The target was ABC-three component system middle component 7, from Actinomycetaceae: MIRLPNKLYTYKESTLALFPPIMEALETGSMPVLELREAVREHIPSATDFIEALSLLLALGSLNLNDDEGTVEHAR

The starting binder was an antibody Fv: VH: QVQLQQSGAEVMKPGASVKISCKGTGYSLKDSSIEWVKQRPGHGLERIGEIYPNNDYANYNEKFRGKATFTADKSSKTAYMQLSSLTSEDSAVYYCARRNSKSSSEIYWGQGTSVTVSS VL: DVLMTQTPLSLPVSLGDQASISCRSSQSVSFLFTPNQLEWYLQKPGQSPKLLIYKASNRASGVPDRFSGSGSGTDFTLKISRVEAEDLGVYYCFQRSSIPPTFGGGTKLEIK

Predicted complex (target, then binder):
Amino acid sequence: MIRLPNKLYTYKESTLALFPPIMEALETGSMPVLELREAVREHIPSATDFIEALSLLLALGSLNLNDDEGTVEHAR
Amino acid sequence: QVQLQQSGAEVMKPGASVKISCKGTGYSLKDSSIEWVKQRPGHGLERIGEIYPNNDYANYNEKFRGKATFTADKSSKTAYMQLSSLTSEDSAVYYCARRNSKSSSEIYWGQGTSVTVSS
Amino acid sequence: DVLMTQTPLSLPVSLGDQASISCRSSQSVSFLFTPNQLEWYLQKPGQSPKLLIYKASNRASGVPDRFSGSGSGTDFTLKISRVEAEDLGVYYCFQRSSIPPTFGGGTKLEIK
Repeated sequence: MIRLPNKLYTYKESTLALFPPIMEALETGSMPVLELREAVREHIPSATDFIEALSLLLALGSLNLNDDEGTVEHAR
Repeated sequence: QVQLQQSGAEVMKPGASVKISCKGTGYSLKDSSIEWVKQRPGHGLERIGEIYPNNDYANYNEKFRGKATFTADKSSKTAYMQLSSLTSEDSAVYYCARRNSKSSSEIYWGQGTSVTVSS
Repeated sequence: DVLMTQTPLSLPVSLGDQASISCRSSQSVSFLFTPNQLEWYLQKPGQSPKLLIYKASNRASGVPDRFSGSGSGTDFTLKISRVEAEDLGVYYCFQRSSIPPTFGGGTKLEIK
């Protein structure tokens, strides 16, 4: 479930707060999704939260996924 | 065209540290991981871990946490692995390998570095 | 950790024979957006490992078509249709679909 800031969820509890760790890990190159998950584990302990945040970044067009290799990179 | 050249064989005393280099040519660091693999005489291959030189993210198999440390120098395209507190169990051939994250079938191996720990 | 069990440990063959090597994982692991990354390597005596098969069934560049990989889930097989002298050495399976990536124990292909 995607959590947006509202009366029940602060920014720190929302899915939006999970974007910076992901975007920073990919700032200088692409990574396999599996390795990206491990690289951000300290900031995003929940695998469900990671998948939701990653899925949002892909849907927003901020990241590109290589389906064949399972890798992601900035969509620049 | 991708080539990885590892540093030469090392003979070390117990308790010492050693640093193995892995210098590459013919590839982009942007989408590279450098993997490190151990092979003791008469044993199979054992993955130590990897480093992504561009963001310095490194991961280690738990068995090697505290034993191995990875670093990289982007300007020289050289990755390093330091092994600390050497024991006879660290005597092995150590390989580096470069994998392209955009084409995972592109993996190239160094020639191996023999480390011998003896008193 | 995912344990990769290879059988047999040693496989004596005559040149021209078919050879079959099995690799079994202790669990099937999948992660969203991550394809199955099962690889086979050959290490000839005194040499570095060389990639033969990636994603369970795709031959790496320059690998002869007498090599084929198959399998899914937890059971994987490498087959060599007609063994040649250059095929002798130790074969390893390797999984990178879960953390940490792990090698199988190896299978030595040797002449009877």

The site ran from A25 through a loop, T28 to P32, into a helix bearing V33, L34, E35, R37, E38 and A39. It also included helical F50, I51, L54 and L58, and a strand-and-loop segment from L65 to E73, rich in acidic residues.

Antibody residues carry H: for the heavy chain or L: for the light, numbered sequentially along each chain; target residues have no prefix. Every structure and binding effect here came from computation, and none should be taken as a measurement. Each candidate was compared with the parent sequence, the best design up to that point.

## Candidate 1

We began in CDR-H2 with H:Y57W, where tyrosine lay against M31, E38 and A39. The mutation was predicted to improve binding and was carried forward. Tryptophan kept those neighbours and reached E35, so its broader ring probably covered the surface better. H:Y52 also gained a hydrogen bond to E35, although H:D31 and H:N54 each gave up a bond to the loop.

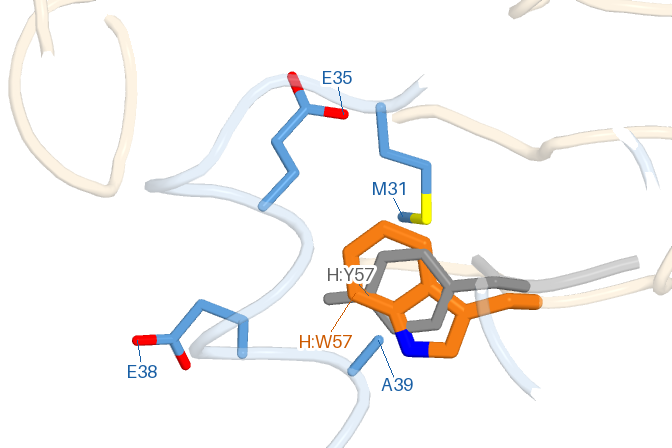
H:Y57W beside M31, E35, E38 and A39, with the old side chain gray, the new one orange and target residues blue. Only one of the repeated predictions is pictured each time, with dashes for its possible hydrogen bonds; the text counts only contacts that most of the models share.

## Candidate 2

L:T34M replaced a CDR-L1 threonine that only grazed L34. This candidate was predicted to bind worse and was dropped. Methionine reached G70, and H:D31 and H:S101 gained hydrogen bonds to S30, so the contacts did not explain the decline.

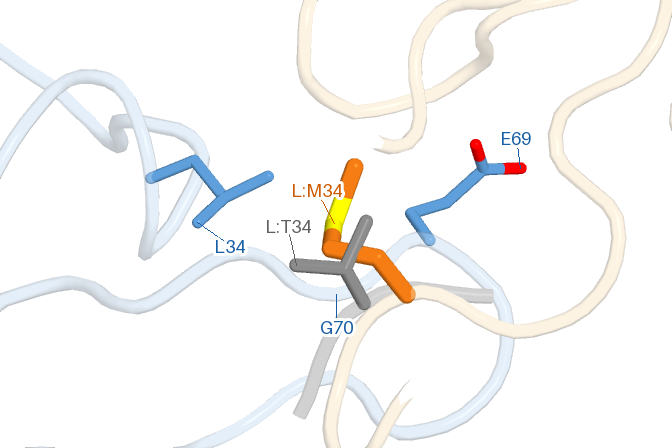
L:T34M with L34, E69 and G70.

## Candidate 3

Next came H:D31S, H:Y52F, H:S101G and L:F31V. H:D31 and H:S101 had hydrogen-bonded to the S30 backbone, H:Y52 had touched M31 and bonded to E35, and L:F31 had rested on L34. The set was predicted to be very harmful, and no reliable complex emerged. Losing the tyrosine and serine hydroxyls may have mattered, but no mutation could be singled out.

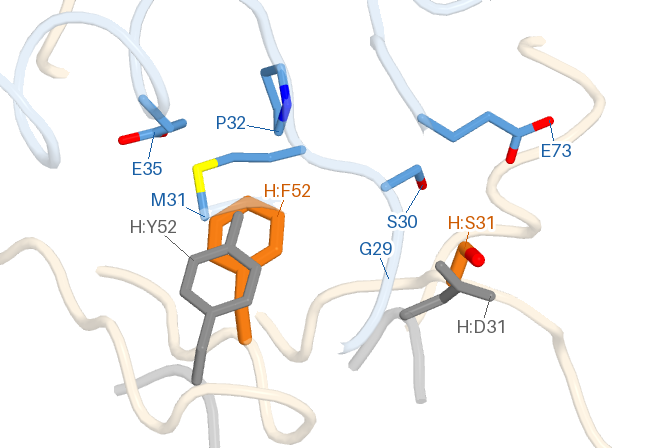
H:Y52F and H:D31S near S30, M31, E35 and E73.

## Candidate 4

H:D31L changed the CDR-H1 aspartate that bonded to the S30 backbone while sitting near the like-charged E73. It was predicted to impair binding severely, leaving the pose uncertain. Leucine removed the possible repulsion but cannot hydrogen-bond through its side chain, which suggested that polarity mattered more here.

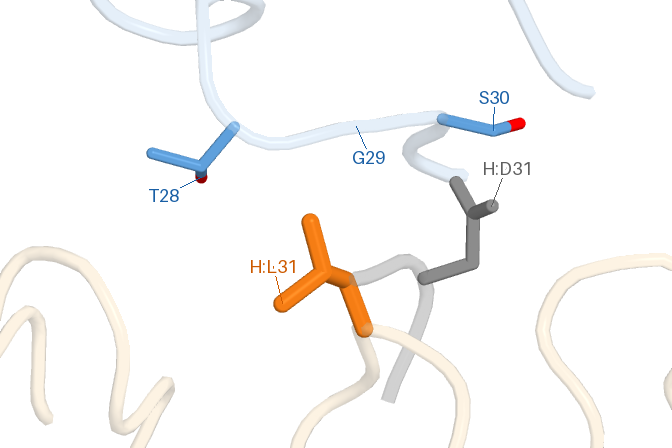
H:D31L laid onto the parent's pose, with T28, G29 and S30.

## Candidate 5

This candidate combined H:W57Y, H:S101F, H:K102G and L:I99V. The tryptophan had covered M31, E35, E38 and A39, and the serine had bonded to S30. The lysine had touched S30 and paired with E73, while the isoleucine had met L34 and E38.

It was predicted to bind far worse and could not be placed with confidence. Reversing the earlier tryptophan gain and deleting a salt bridge were both plausible costs.

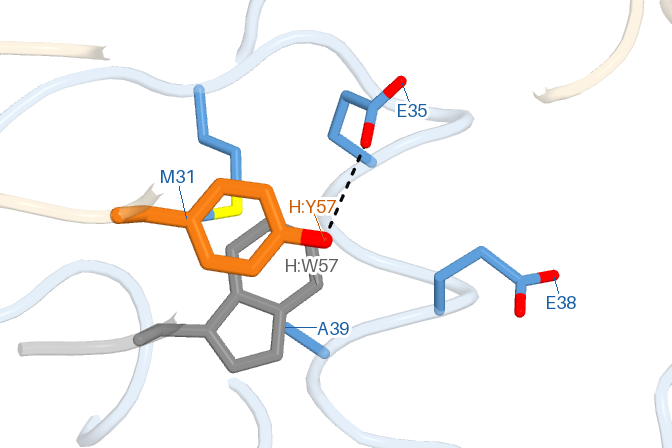
H:W57Y with M31, E35, E38 and A39.

## Candidate 6

H:D31Y, H:Y52L and H:S101A revisited the hydrogen bonds to S30 and E35, and L:P35E replaced a proline lying against E69 and G70. Together they were predicted to be strongly harmful, with no dependable pose. Beyond disturbing those bonds, the set may have suffered from putting a negative charge beside E69.

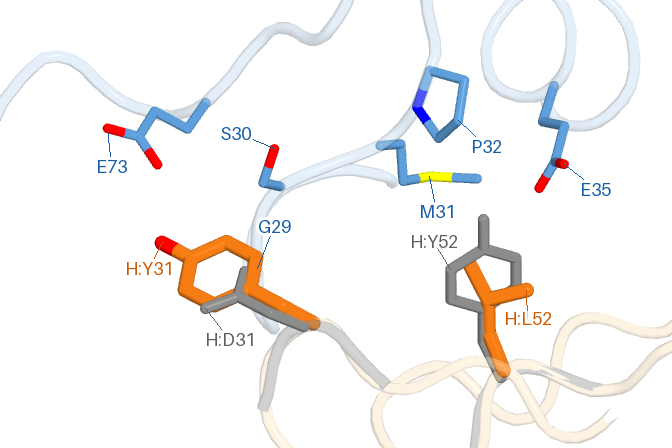
H:Y52L and H:D31Y laid onto the parent's pose, near S30, M31, E35 and E73.

## Candidate 7

In CDR-L3, L:S98K lengthened a residue that just brushed L34. The mutation was predicted to impair binding, so the serine stayed. Lysine likewise only brushed L34 and found no acidic partner, leaving no clear explanation in the contacts.

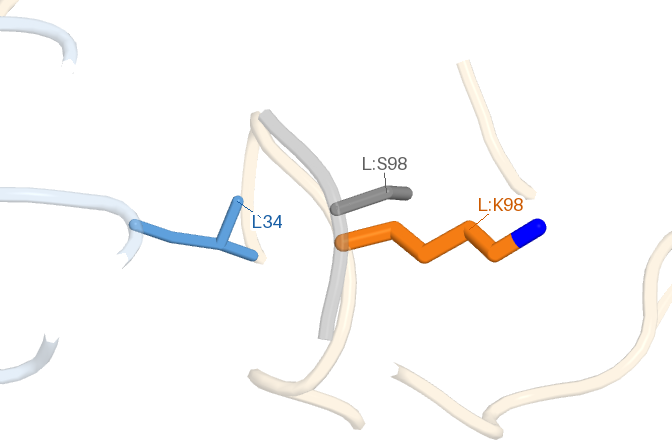
L:S98K beside L34.

## Candidate 8

Here the mutations were H:K30H, H:N55T, H:K102N and L:K55R. H:K30 had touched G29, and H:N55 had touched T28 and bonded to the A25 backbone. H:K102 had formed a salt bridge with E73, and L:K55 with D68 and E69.

The candidate was predicted to bind much worse, and its placement was unresolved. Losing the charge opposite E73 was one possible cause among several.

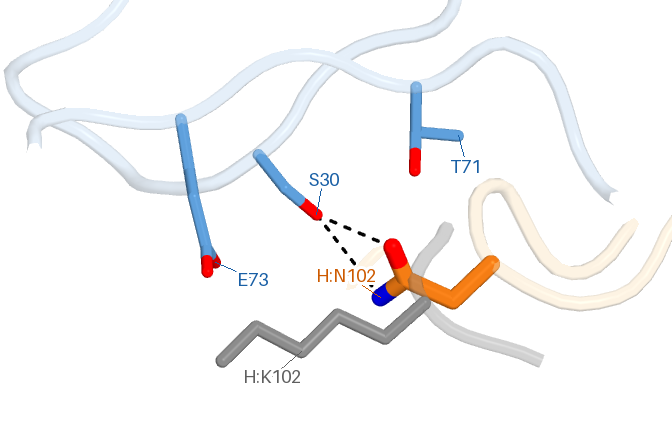
H:K102N with S30, T71 and E73.

## Candidate 9

H:E50D shortened a CDR-H2 glutamate close to the similarly charged E35. This was predicted to be very harmful. Aspartate remained near E35, and the only addition was a contact between H:D31 and S30. The contacts could not account for so large a drop from so conservative a change.

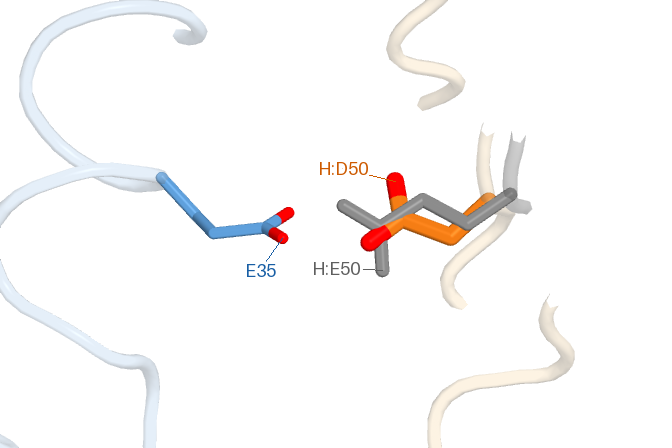
H:E50D beside E35.

## Candidate 10

H:N55K replaced the asparagine that bonded to the A25 backbone and leaned on T28. It was predicted to be helpful and entered the parent sequence.

Lysine bonded to the backbones of both A25 and G29 and lay against M31. Its reach probably let the amino group find backbone carbonyls while its carbon chain covered the methionine. H:D31 and H:S101 also gained bonds to S30.

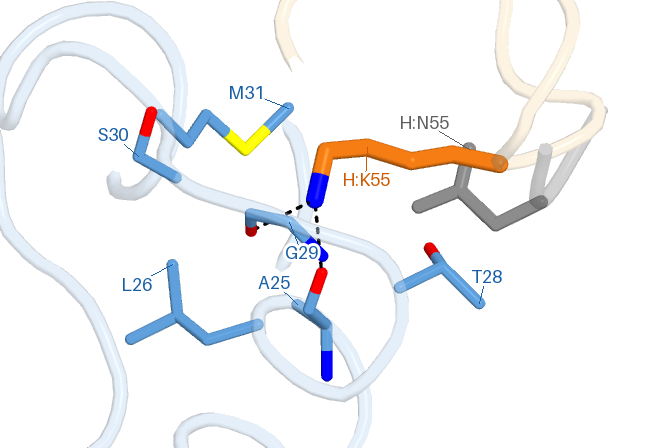
H:N55K among A25, T28, G29 and M31.

## Candidate 11

The light chain then received L:F31L, L:T34N, L:S98G and L:I99T. The phenylalanine had nestled against V33, L34, R37 and F50, and the isoleucine against L34 and E38; the other two had made only glancing contact.

The combination was predicted to impair binding greatly. L:L31 had no stable contact, the other new residues only skimmed the target, and L:K55 lost its salt bridge to E69. Reduced hydrophobic coverage around L34 was a likely contributor.

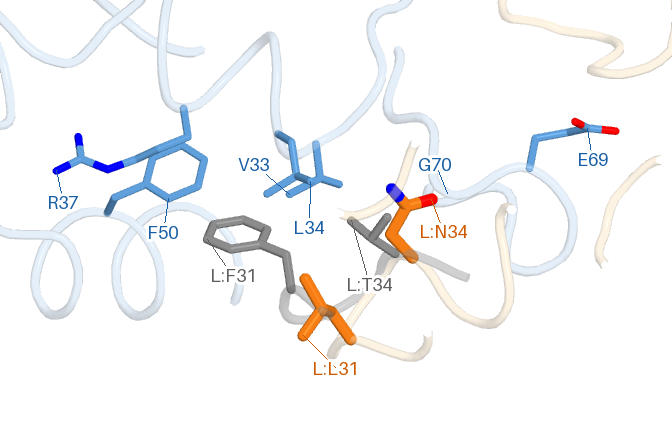
L:F31L and L:T34N near V33, L34, R37, F50, E69 and G70.

## Candidate 12

H:E50R, H:W57N, H:N59Y and L:K55N came together. H:E50 had sat near E35, H:W57 had spanned M31 and the helix, H:N59 had grazed E38, and L:K55 had paired with D68 and E69. The result was predicted to bind far worse, without a credible pose. Any benefit of arginine opposite E35 could have been masked by losing the large ring and the salt bridges.

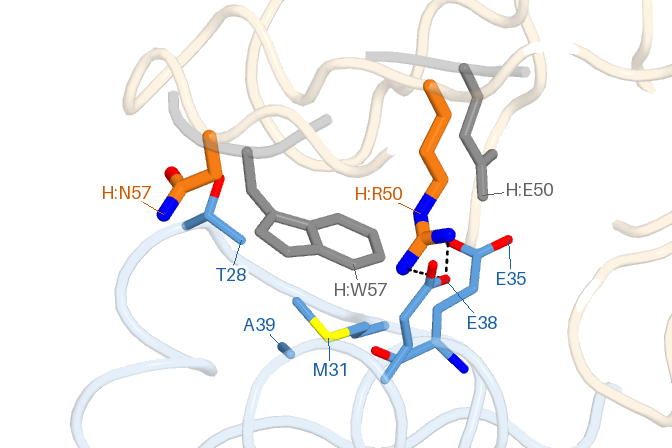
H:W57N and H:E50R near M31, E35, E38 and A39.

## Candidate 13

This set comprised H:K55M, H:N59H, L:S98M and L:I99R. The lysine had bonded to A25 and G29, and the isoleucine had touched L34 and E38; H:N59 and L:S98 were marginal contacts. It was predicted to be severely harmful, and no trustworthy complex was obtained. Methionine lacks lysine's hydrogen-bonding tip, though that loss was not tested alone.

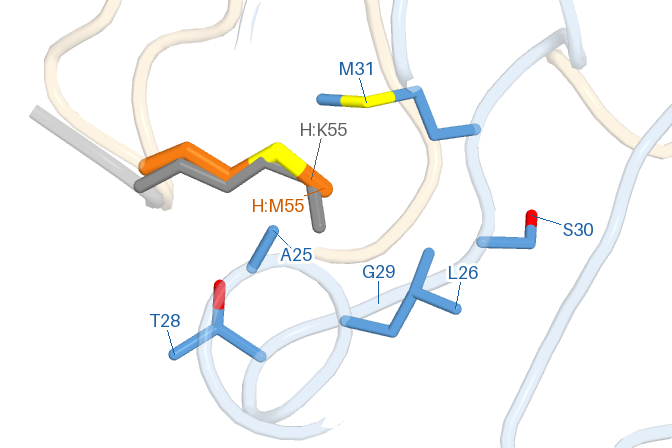
H:K55M among A25, T28, G29 and M31.

## Candidate 14

H:S101V and H:E106D in CDR-H3 accompanied L:F31Y and L:T34M. H:S101 had bonded to S30 and touched P32, while H:E106 had no lasting contact. L:F31 had met V33, L34, R37 and F50, and L:T34 had brushed V33 and L34.

This candidate was predicted to bind better and became the parent sequence. Valine rested on S30, M31 and P32, tyrosine on V33 and L34, and methionine on G70; H:D106 stayed clear. Nonpolar contact may have compensated for lost hydrogen bonds, including those of H:D31 and H:Y52. L:T34M had been unfavorable alone, so either its context mattered or its companions outweighed it.

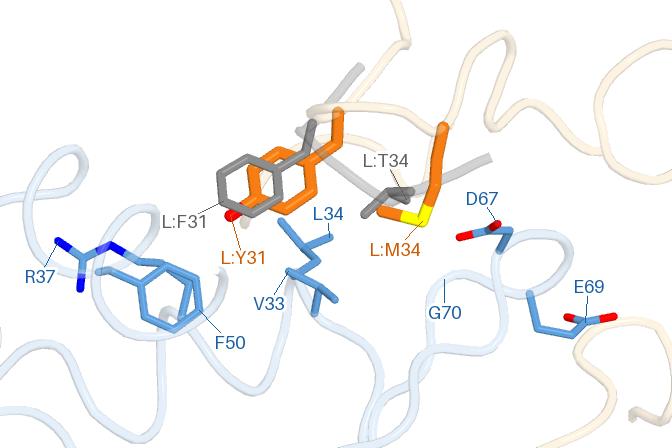
L:F31Y and L:T34M near V33, L34, R37, F50 and G70.

## Candidate 15

We then saw H:N100Y, L:L32T, L:S97G and L:I99S. H:N100 had no persistent contact, L:L32 had touched I51, L:S97 had grazed L34, and L:I99 had lain against L34 and E38. The group was predicted to improve binding, and all four were kept.

L:S99 hydrogen-bonded to E38, while the other three positions kept much the same relationship to the target. H:D31 and H:Y52 regained bonds to S30 and E35, and L:Y31 reached R37. A hydroxyl plausibly suited E38, but the credit belonged to the group.

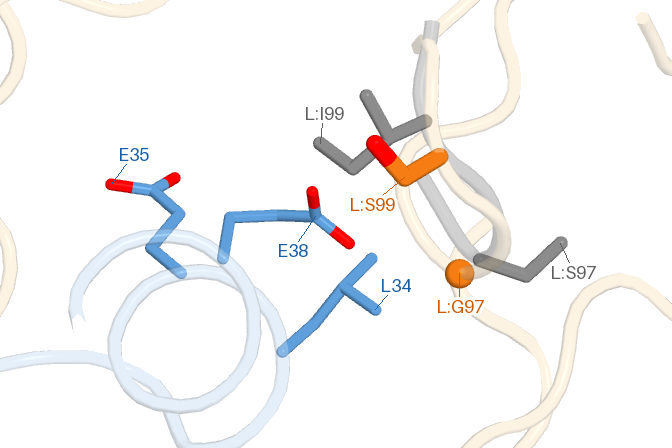
L:I99S and L:S97G with L34, E35 and E38.

## Candidate 16

H:S103M was combined with L:Y31G, L:T32R and L:K55R. The serine had skimmed E69, the tyrosine had covered V33, L34 and R37, the threonine had met I51, and the lysine had paired with D68 and E69. The set was predicted to be highly harmful and gave no convincing pose. Removing the ring and placing a charge by hydrophobic I51 were both possible reasons.

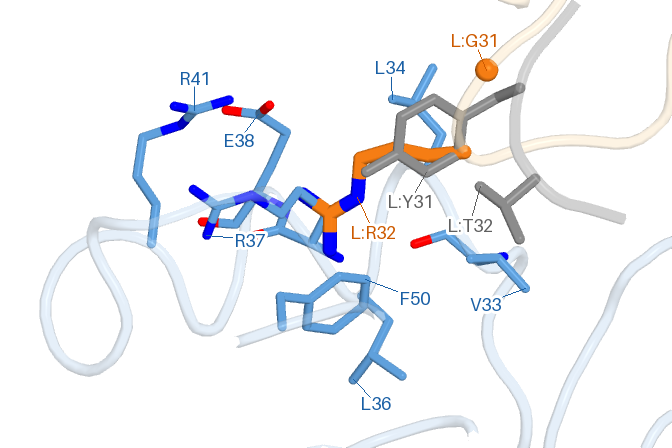
L:Y31G and L:T32R laid onto the parent's pose, near V33, L34, R37 and F50.

## Candidate 17

H:D31M replaced the aspartate bonded to the S30 backbone. It was predicted to bind worse and was not kept. The antibody adopted a different pose, with methionine against T28. As with leucine, a nonpolar side chain seemed less able to hold the original arrangement.

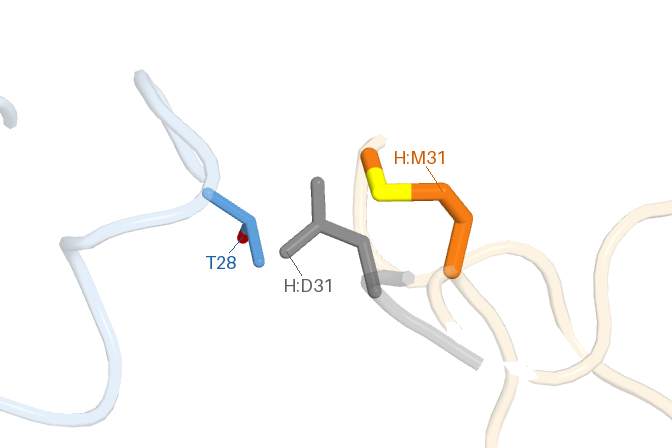
H:D31M with T28, the old binder laid onto the new pose.

## What the predictions favored

The best design was candidate 15, which also inherited the mutations of candidates 1, 10 and 14. It had a confidently modelled interface and was predicted to bind far better than the start.

Its sequence was: VH: QVQLQQSGAEVMKPGASVKISCKGTGYSLKDSSIEWVKQRPGHGLERIGEIYPNKDWANYNEKFRGKATFTADKSSKTAYMQLSSLTSEDSAVYYCARRYVKSSSDIYWGQGTSVTVSS VL: DVLMTQTPLSLPVSLGDQASISCRSSQSVSYTFMPNQLEWYLQKPGQSPKLLIYKASNRASGVPDRFSGSGSGTDFTLKISRVEAEDLGVYYCFQRGSSPPTFGGGTKLEIK

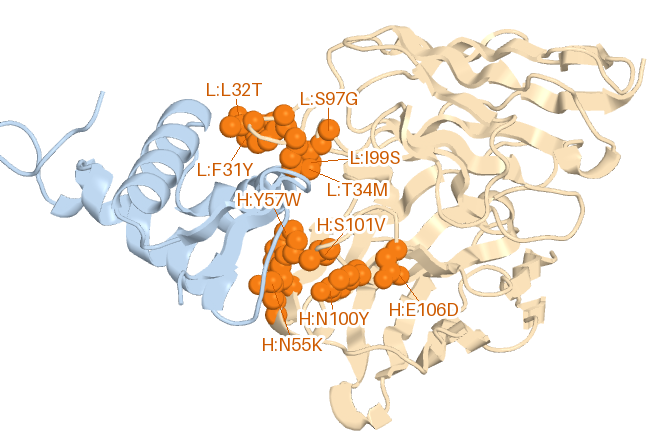
The final complex, with the target pale blue, the binder pale orange and side chains that differ from the start as orange spheres.

The clearest preferences came from single mutations: tryptophan at H:57 over M31, E38 and A39, and lysine at H:55 reaching the A25 and G29 backbones. Aspartate at H:31, by S30, fared better than nonpolar replacements, and glutamate at H:50 better than aspartate.

Other preferences rested on grouped mutations or retained contacts. The hydrophobic surface was covered by an aromatic ring at L:31 over V33 and L34, L:F33 against V33, L58 and L65, and H:V101 against P32. The acidic residues were met by positive charges, with H:K102 at E73, L:K55 at D68 and E69, and L:R96 at E35. They also took hydrogen bonds from H:Y52 at E35, L:S99 at E38 and H:S104 at E69.

The predictions argued against leucine or methionine at H:31, shortening H:E50, lysine at L:98, and combinations that removed the large rings or salt bridges. They favored a binder with broad nonpolar contact around M31 to L34, and with polar or positive groups placed where they could reach a partner.